Shaping an antibody against a phage head-tail joining protein

The starting design is an antibody Fv that sits across several strands and neighboring loops of its target, a phage head-tail joining protein from Betaproteobacteria bacterium ADurb.Bin341.

Target: MRAGRLNRRISIRKSTSSPDSYGGQIPTWSTFLNDAWAQVRPLSMREMWQADQVSSPIDTEFLLRYATGITPSMIVVYDGKEYNIHSVIDVGDKHTELRILASRRST

Starting design: VH: EVQLLESGGDLIQPGGSLRLSCAASGVTISDDWMSWVRQAPGKGLEWVSIILNDDSTYYADSVKGRFTISRDNSKNTLYLQMHSLRAEDTAVYYCARDSLKSPMAVWGKGTTVTVSS VL: DIVMTQSPSFLSASVGDRVTITCRASQGINNYLAWYQQKPGKAPKLLIQAASILRSGVPSRFSGSGSGTEFTLTISSLQPEDFATYYCQQYLSPPYTFGQGTKVEIK

In silico complex, binder last:
């Protein structure tokens, strides 16, 4: 894949826990990766059926340069919208490009 | 095979203008990010400018307002138009190609710009 | 701008030595860090991308490590062809920035 397809900006946020006033844990979101260039590709109806037969519909693919530490517990922020990460794929195990399969979060 | 070949470097007086070219083969430059990087004699690498696949442009502060990056997709050629040249612009100028799979893996041979009175 | 600081600026070593060069980013860049080798009169050559991924054709004595803000290039057993200047570069986002370089010379 070519860098020229990386024409959108995404951020990735991670949650961290902090105690509340009652000793419970409150998640807070912080930036894990800020304004990275990515390709954003909505999945077709056929791809959505193949990708998500048993869980929330995966509706979006993000393609970016290889990065480490991105996990399904994190979220993608793109164009003011949040996406739950379902899988993070190192394409061909080559450590060159990273594919994130995600679903748009309800607001 | 991907090849980049710079040309247009010259000796020029301060305040002058010059246009550098970078001819590409084996790749379509409209699909990629293309950069200019310079190196003054005996000094390190300094990134100068980049043009993205959507024609957005970015410049180092040292050249903003004086240099313009552009490309002609029909000639598969990248340009750097330089105005108001200064002695500190003296350098070898390289063009370089970014790709999804690798940052600046393909570089030209460089073209030399000398700004001297 | 993300400032890249490289150390040392100059290093004298013998064939067979283990050489370590460090690079620090002024803010987190994940693994979006490249290492270049440059010999006099030549264009830079990309050795390592994604902090640790060796380019095809680069000898295995070269290795890279680090993430976030601290990065290291190591040459495990220096060879005569390795006497060159080495640069780190962040490629998270434009403006791209390079370290000031490390010249490795024969002792």
């Amino acid at each position: 894949m070519r860098a020229g397809r990386l024409n959108r900006r995404i951020s990735i946020r991670k949650s961290t826990s902090s105690p509340d006033s009652y000793g419970g844990q409150i998640p807070t979101w912080s930036t894990f990766l800020n304004d990275a260039w990515a390709q954003v590709r909505p999945l077709s109806m056929r791809e959505m059926w193949q990708a998500d037969q048993v869980s929330s519909p995966i509706d979006t693919e993000f393609l970016l340069r290889y990065a480490t530490g991105i996990t399904p517990s994190m979220i993608v922020v793109y164009d003011g919208k949040e996406y739950n990460i379902h899988s993070v794929i190192d394409v061909g195990d080559k450590h060159t490009e990273l594919r994130i399969l995600a679903s748009r979060r309800s607001t | 095979e991907v090849q980049l070949l710079e040309s247009g470097g010259d000796l020029i007086q301060p305040g002058g203008s010059l246009r550098l070219s970078c001819a590409a083969s084996g790749v379509t430059i409209s699909d990629d990010w293309m950069s200019w990087v310079r190196q003054a004699p005996g000094k390190g690498l300094e990134w100068v400018s980049i043009i993205l696949n959507d024609d957005s442009t970015y410049y180092a502060d040292s050249v903003k307002g004086r240099f313009t990056i552009s490309r002609d997709n029909s000639k598969n050629t990248l340009y750097l138009q330089m105005h108001s040249l200064r002695a500190e612009d003296t350098a070898v100028y390289y063009c370089a190609r970014d790709s999804l799979k690798s940052p600046m893996a393909v570089w030209g041979k460089g073209t030399t710009v000398t700004v001297s009175s | 701008d993300i400032v890249m600081t490289q150390s040392p600026s100059f290093l004298s070593a013998s064939v067979g030595d283990r050489v370590t060069i460090t690079c620090r980013a002024s803010q987190g860049i994940n693994n979006y860090l490249a290492w270049y080798q440059q010999k006099p009169g030549k264009a830079p050559k990309l050795l390592i991308q994604a902090a640790s991924i060796l380019r095809s054709g680069v000898p295995s004595r070269f290795s890279g490590s680090g993430s976030g803000t601290e990065f290291t290039l190591t040459i495990s057993s220096l060879q005569p062809e390795d006497f060159a200047t080495y640069y780190c570069q962040q490629y998270l986002s434009p403006p791209y920035t390079f370290g000031q370089g490390t010249k490795v010379e024969i002792k």

Structures and outcomes alike are computed, not measured. Antibody residues are marked VH or VL and numbered sequentially along each chain; unmarked residues are the target's.

VH Asp98, VH Ser99, VH Leu100, VL Tyr32 and VL Tyr91 surround Arg65. VH Trp33, VH Leu52 and VL Pro94 rest against Trp37. Each step alters the running best, initially this design.

Step 1 changes VH leucine 100 to threonine. This CDR-H3 leucine packs against Leu6, Leu63, Leu64 and Arg65. Is predicted binding lost?

Result: No, it is about the same, and the leucine stays. Threonine keeps only the Leu6 contact, so the contacts do not explain the tolerance.

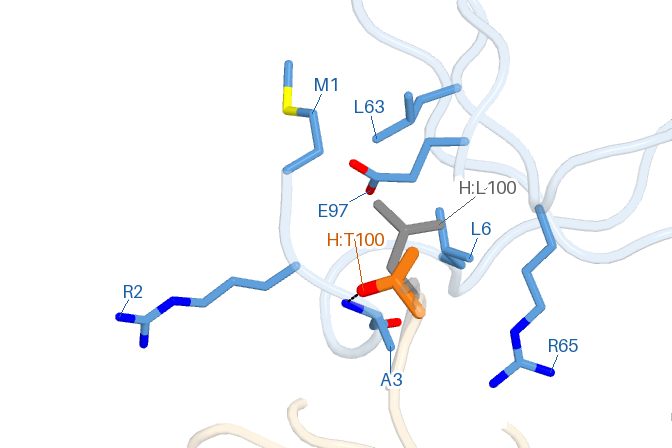
VH leucine 100 to threonine near Leu6, Leu63 and Arg65, with the old side chain gray, the new orange and target residues blue. These views use one predicted model apiece and draw its polar contacts as dashes; some don't hold up in repeat predictions, and the text doesn't count them.

Step 2 changes VL serine 93 and VL tyrosine 96 to aspartate. These CDR-L3 residues graze Trp37 and Arg65, respectively. Would modelled binding suffer?

Result: Yes, and both changes are dropped. The variant has no reliable pose. Two carboxylates may be costly to shield from water, even near an arginine.

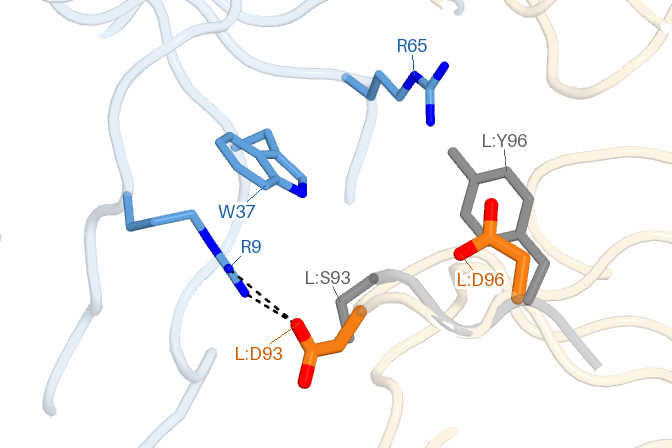
VL serine 93 and VL tyrosine 96 to aspartate, with Arg9, Trp37 and Arg65.

Step 3 changes VL tyrosine 32 to glutamate and VL tyrosine 91 to tryptophan. Both tyrosines pack on Arg65; the first also hydrogen-bonds to its backbone and touches Leu33 and Ala67. Does the variant gain or lose predicted affinity?

Result: It loses a great deal and is discarded. Its placement is uncertain, but removing one ring and enlarging the other could disrupt the enclosure around Arg65.

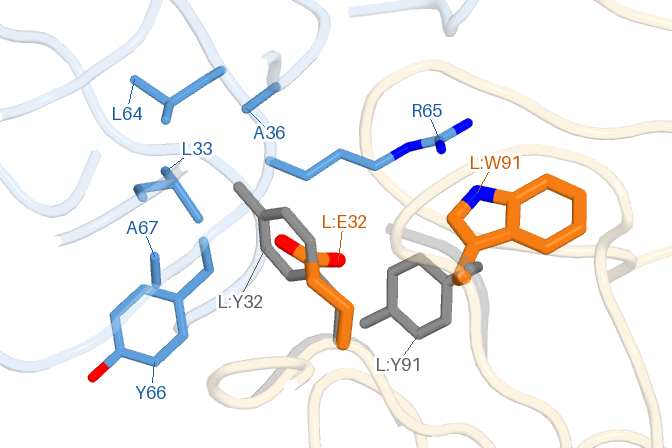
VL tyrosine 32 to glutamate and VL tyrosine 91 to tryptophan, overlaid on the earlier pose near Leu33 and Arg65.

Step 4 changes VH lysine 101 to phenylalanine and VL leucine 92 to tyrosine. The lysine lies against Thr96, the leucine against Leu33 and Ala36. Is computed binding up, down or flat?

Result: Sharply down, so neither is kept. No trustworthy pose emerges. Either rigid ring may be too bulky for its site.

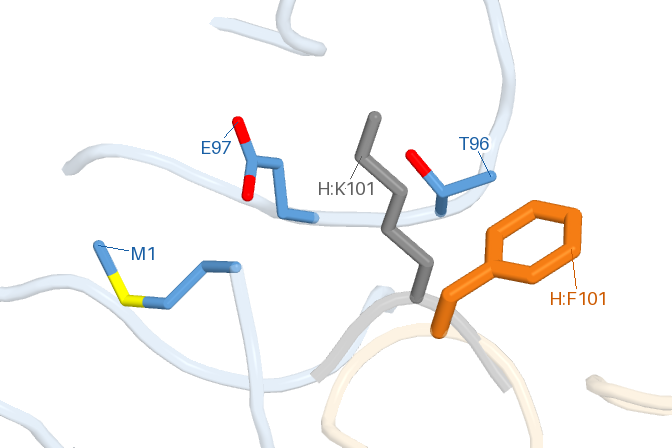
VH lysine 101 to phenylalanine, with Thr96 and Glu97.

Step 5 changes VL asparagine 30 to methionine and VL tyrosine 32 to glutamate. In CDR-L1, they hydrogen-bond to the backbones of Thr68 and Arg65, respectively. Is predicted binding lost?

Result: Yes, it declines steeply, and the running best stands. The pose is unresolved. The glutamate shared with step 3 suggests that charge cannot replace the tyrosine's packing, though neither step isolates it.

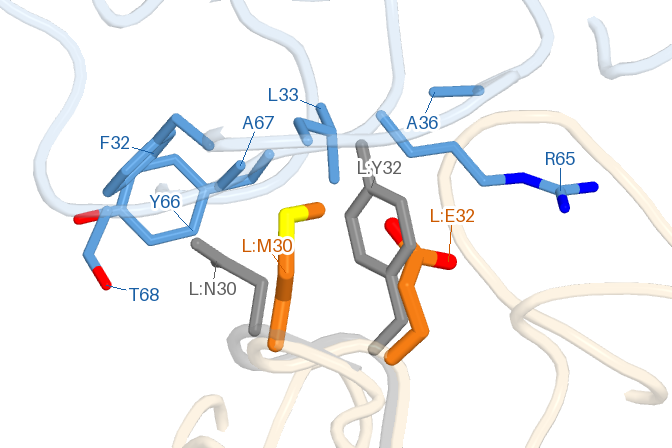
VL asparagine 30 to methionine and VL tyrosine 32 to glutamate, overlaid on the earlier pose near Leu33, Arg65 and Thr68.

Step 6 changes VH serine 99 to tyrosine and VL asparagine 30 to arginine. The serine's backbone hydrogen-bonds to Arg65, and the asparagine bonds to the Thr68 backbone. Would modelled binding suffer?

Result: Yes, badly, and both are rejected. Without a dependable pose, crowding by these larger side chains is only a guess.

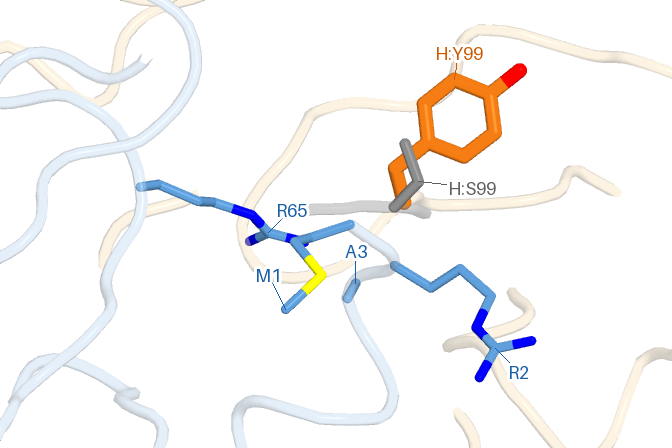
VH serine 99 to tyrosine, overlaid on the earlier pose near Arg2, Ala3 and Arg65.

Step 7 changes VH aspartate 98 to glutamate. The aspartate forms a salt bridge with Arg65. Is predicted affinity gained or lost?

Result: It is gained, and this becomes the running best. Glutamate keeps the salt bridge, and its extra methylene probably lets the carboxylate meet the arginine at a better distance or angle.

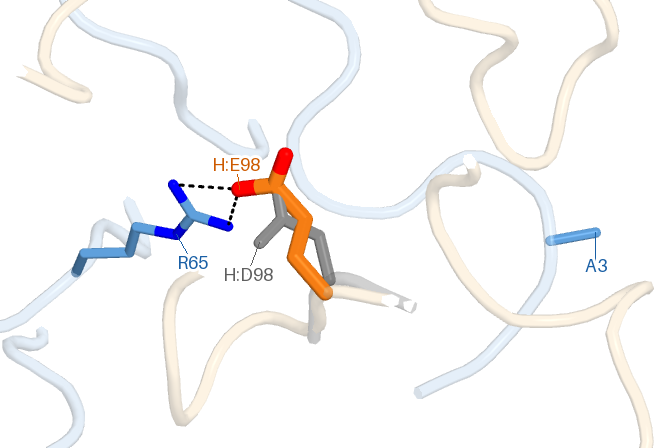
VH aspartate 98 to glutamate, with Ala3 and Arg65.

Step 8 changes VL asparagine 31 to threonine and VL leucine 92 to phenylalanine. The asparagine brushes Tyr66, Ala67 and Thr68; the leucine now packs on Ala36. Up, down or flat for computed binding?

Result: Down, so the pair is dropped. Threonine remains a glancing contact, phenylalanine meets Asn34 instead of Ala36, and VH Asp54 loses a hydrogen bond to Asn7. As in step 4, a ring may fit poorly here.

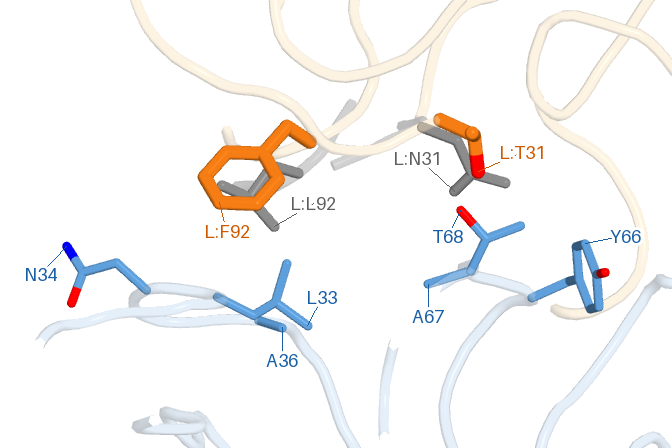
VL asparagine 31 to threonine and VL leucine 92 to phenylalanine, with Asn34, Ala36 and Thr68.

Step 9 changes VH serine 99 to glycine and VL asparagine 31 to serine. The original serine has a backbone hydrogen bond to Arg65, while the asparagine skims Tyr66 through Thr68. Is predicted binding lost?

Result: No, it is gained, and both changes carry forward. Glycine only grazes Arg65, and the VH Asp54 bond to Asn7 disappears, but VL Ser31 hydrogen-bonds to the Thr68 backbone. That bond, or a more adaptable CDR-H3, may outweigh the losses.

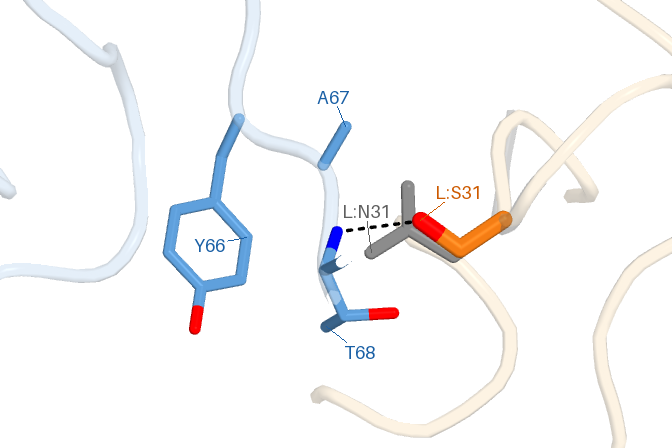
VL asparagine 31 to serine, with Tyr66, Ala67 and Thr68.

Step 10 changes VH asparagine 53 to glutamine and VH glutamate 98 to valine. The asparagine, in CDR-H2, now lightly touches Gly4 and Arg5; the glutamate pairs with Arg65. Would modelled binding suffer?

Result: Yes, severely, and neither stays. No convincing pose is found. Valine cannot form a salt bridge, a likely cause, though glutamine may contribute.

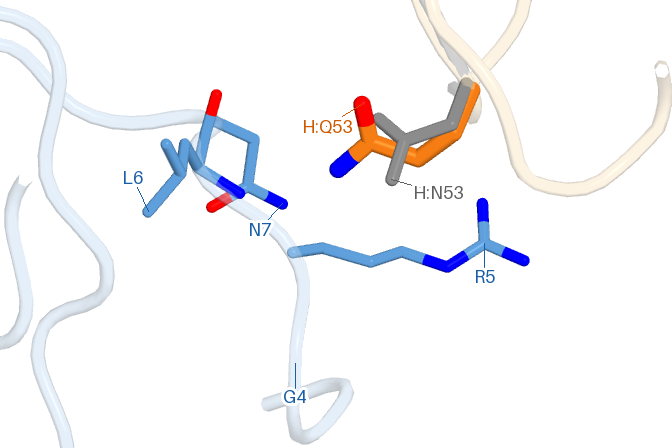
VH asparagine 53 to glutamine, overlaid on the earlier pose near Gly4 and Arg5.

Step 11 changes VL isoleucine 53 to lysine and VL tyrosine 91 to phenylalanine. The CDR-L2 isoleucine rests on Tyr66 and His95, the tyrosine on Arg65. Does predicted affinity rise or fall?

Result: It falls, and the running best holds. Lysine hydrogen-bonds to the Lys94 backbone, phenylalanine still meets Arg65, and VL Asn30 adds contact with Ala67. These may not repay the lost isoleucine packing or tyrosine hydroxyl.

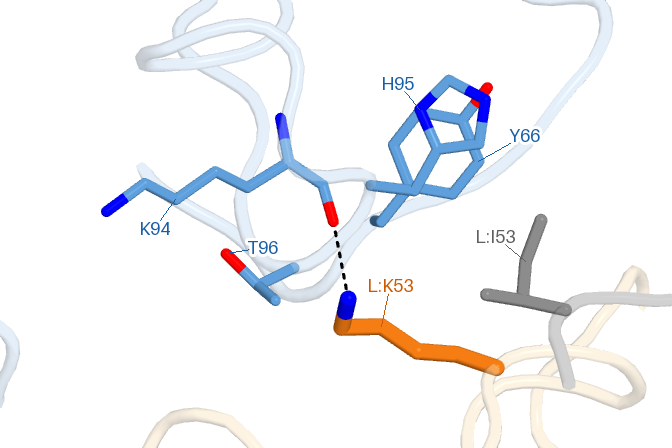
VL isoleucine 53 to lysine, with Tyr66, Lys94 and His95.

Step 12 changes VL asparagine 30 to valine and VL proline 94 to leucine. The asparagine now packs on Phe32 and Leu33 besides bonding to Thr68; the proline sits on Trp37. Is computed binding up, down or flat?

Result: Up, and both join the running best. Valine keeps the packing without the hydrogen bond, leucine only brushes Trp37, and VH Leu100 picks up contact with Leu63. A compact nonpolar group plausibly suits Phe32 and Leu33, but either change could be responsible.

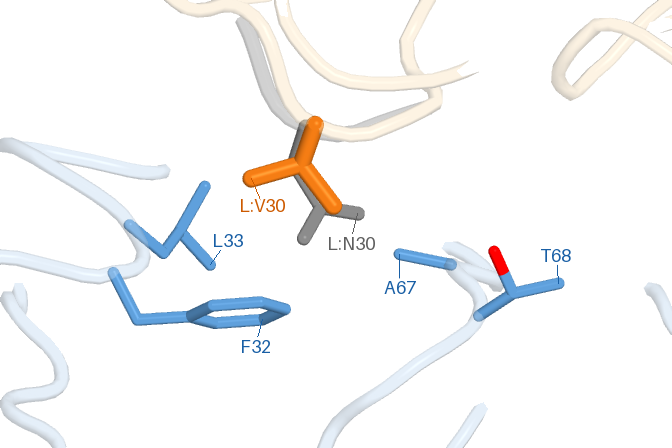
VL asparagine 30 to valine, with Phe32, Leu33 and Thr68.

Step 13 changes VH leucine 52 to tyrosine. The leucine packs against Trp37. Is predicted binding lost?

Result: Yes, by a wide margin, so leucine remains. Tyrosine still meets Trp37, VH Asp31 gains packing and a salt bridge with Arg2, and VH Trp33 reaches Arg65. These contacts do not explain the decline; the larger ring may shift the fit unfavorably.

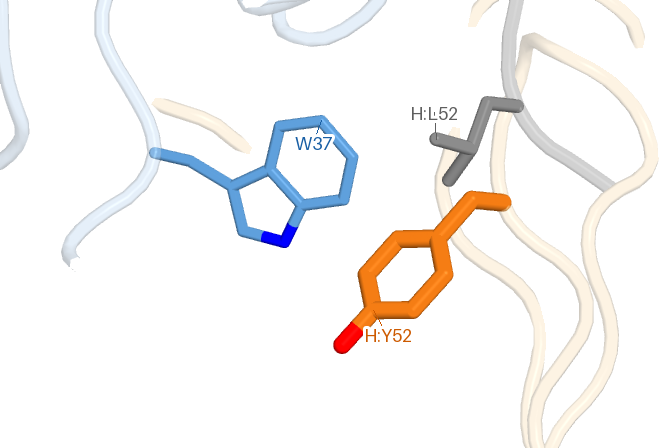
VH leucine 52 to tyrosine, beside Trp37.

Step 14 changes VH glycine 99 to leucine and VL tyrosine 32 to valine. The glycine grazes Arg65; the tyrosine bonds to its backbone and packs on it, Leu33 and Ala67. Would modelled binding suffer?

Result: Yes, greatly, and both are discarded. The pose is uncertain. Valine lacks the ring and hydroxyl, while leucine may crowd CDR-H3.

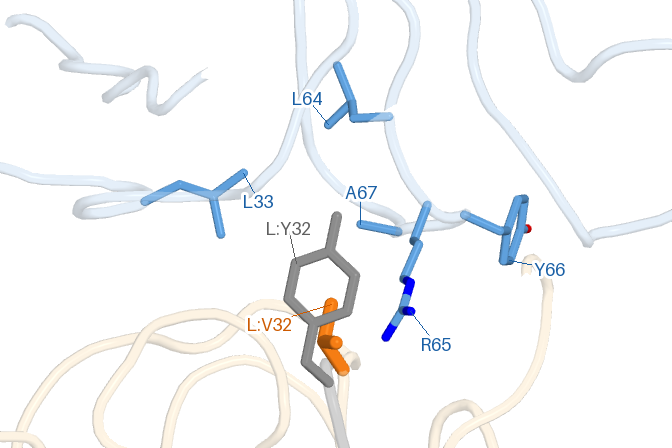
VL tyrosine 32 to valine, with Leu33, Arg65 and Ala67.

Step 15 changes VH asparagine 53 to glycine and VL valine 30 to methionine. The asparagine now packs on Arg5, the valine on Phe32 and Leu33. Does the variant gain or lose predicted affinity?

Result: It loses heavily and is dropped. Methionine extends the valine's contacts to Ile70, and VL Ala50 meets Tyr66, but glycine merely skims Gly4. Lost Arg5 packing or methionine's length could be the cost.

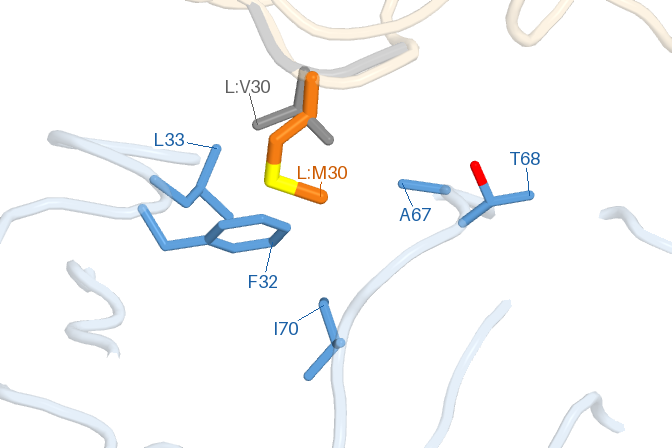
VL valine 30 to methionine, with Phe32, Leu33 and Ile70.

Step 16 changes VH asparagine 53 and VH glutamate 98 to tyrosine. They supply packing on Arg5 and the salt bridge to Arg65, respectively. Up, down or flat for computed binding?

Result: Far down, so neither is adopted. No reliable placement emerges. As in step 10, the missing negative charge is a suspect, but the two positions again change together.

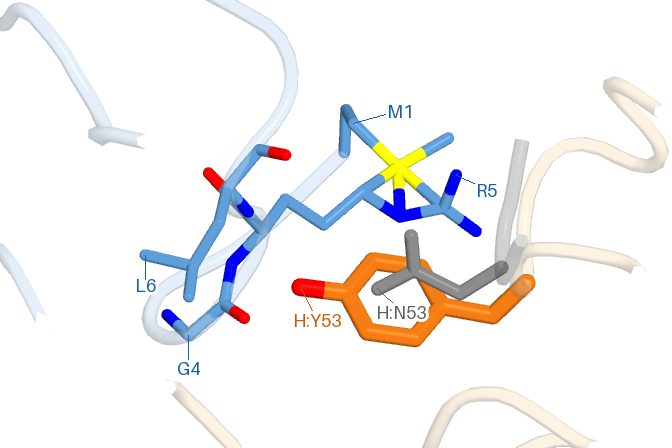
VH asparagine 53 to tyrosine, overlaid on the earlier pose near Gly4, Arg5 and Leu6.

Step 17 changes VH leucine 100 to asparagine and VL leucine 92 to phenylalanine. The first leucine contacts Leu6, Leu63, Arg65 and Glu97, the second Ala36. Is predicted binding lost?

Result: Yes, it drops sharply, and both leucines stay. The pose is unresolved. Phenylalanine also accompanied the decline in step 8, and an amide may suit the leucine-lined patch less than the partly nonpolar threonine of step 1.

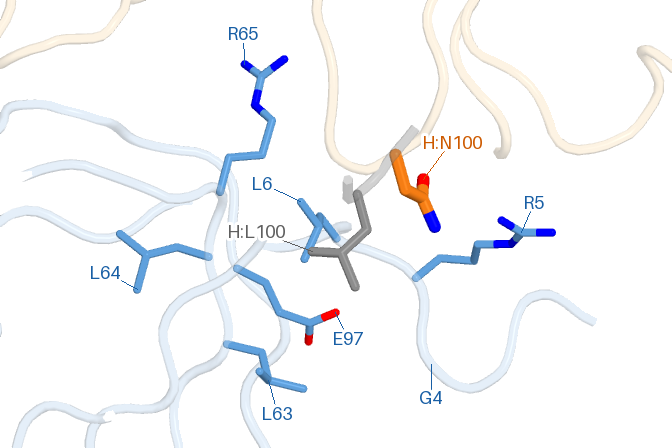
VH leucine 100 to asparagine, with Leu6, Leu63, Arg65 and Glu97.

The overall best comes from step 12 and carries VH Glu98, VH Gly99, VL Val30, VL Ser31 and VL Leu94. Its predicted binding is far better than the starting design's, with moderate confidence in the modelled interface.

Final design: VH: EVQLLESGGDLIQPGGSLRLSCAASGVTISDDWMSWVRQAPGKGLEWVSIILNDDSTYYADSVKGRFTISRDNSKNTLYLQMHSLRAEDTAVYYCAREGLKSPMAVWGKGTTVTVSS VL: DIVMTQSPSFLSASVGDRVTITCRASQGIVSYLAWYQQKPGKAPKLLIQAASILRSGVPSRFSGSGSGTEFTLTISSLQPEDFATYYCQQYLSLPYTFGQGTKVEIK

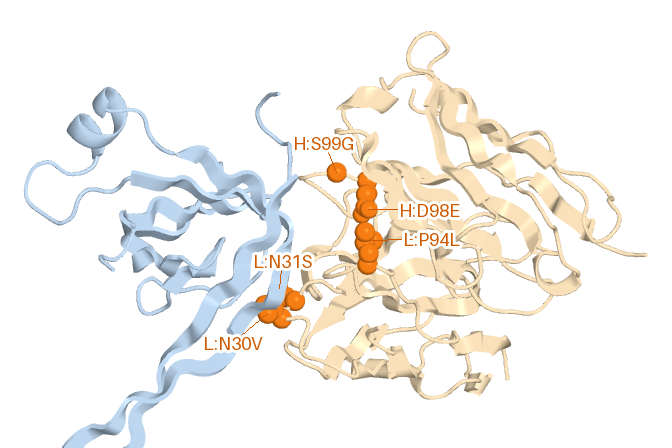
The final complex, with the target pale blue, the antibody pale orange and side chains that differ from the start as orange spheres.

The predictions favor a binder built around Arg65, with an acid at VH 98, preferably glutamate, tyrosines at VL 32 and VL 91, and little bulk at VH 99. Around that center they favor nonpolar packing: VH Trp33 and VH Leu52 on Trp37, VL Val30 on Phe32 and Leu33, VL Leu92 on Ala36, and VL Ile53 on Tyr66 and His95. VH Leu100 covers Leu6 and Leu63, though threonine is tolerated. VL Ser31 offers a small polar partner to the Thr68 backbone, and VH Asn53 rests on Arg5.

The predictions disfavor tyrosine at VH 52 and, less certainly because those changes come in pairs, rings at VL 92, aspartates in CDR-L3, and replacing VL Tyr32, VH Asn53 or the acid at VH 98. Added contacts alone do not assure better predicted binding.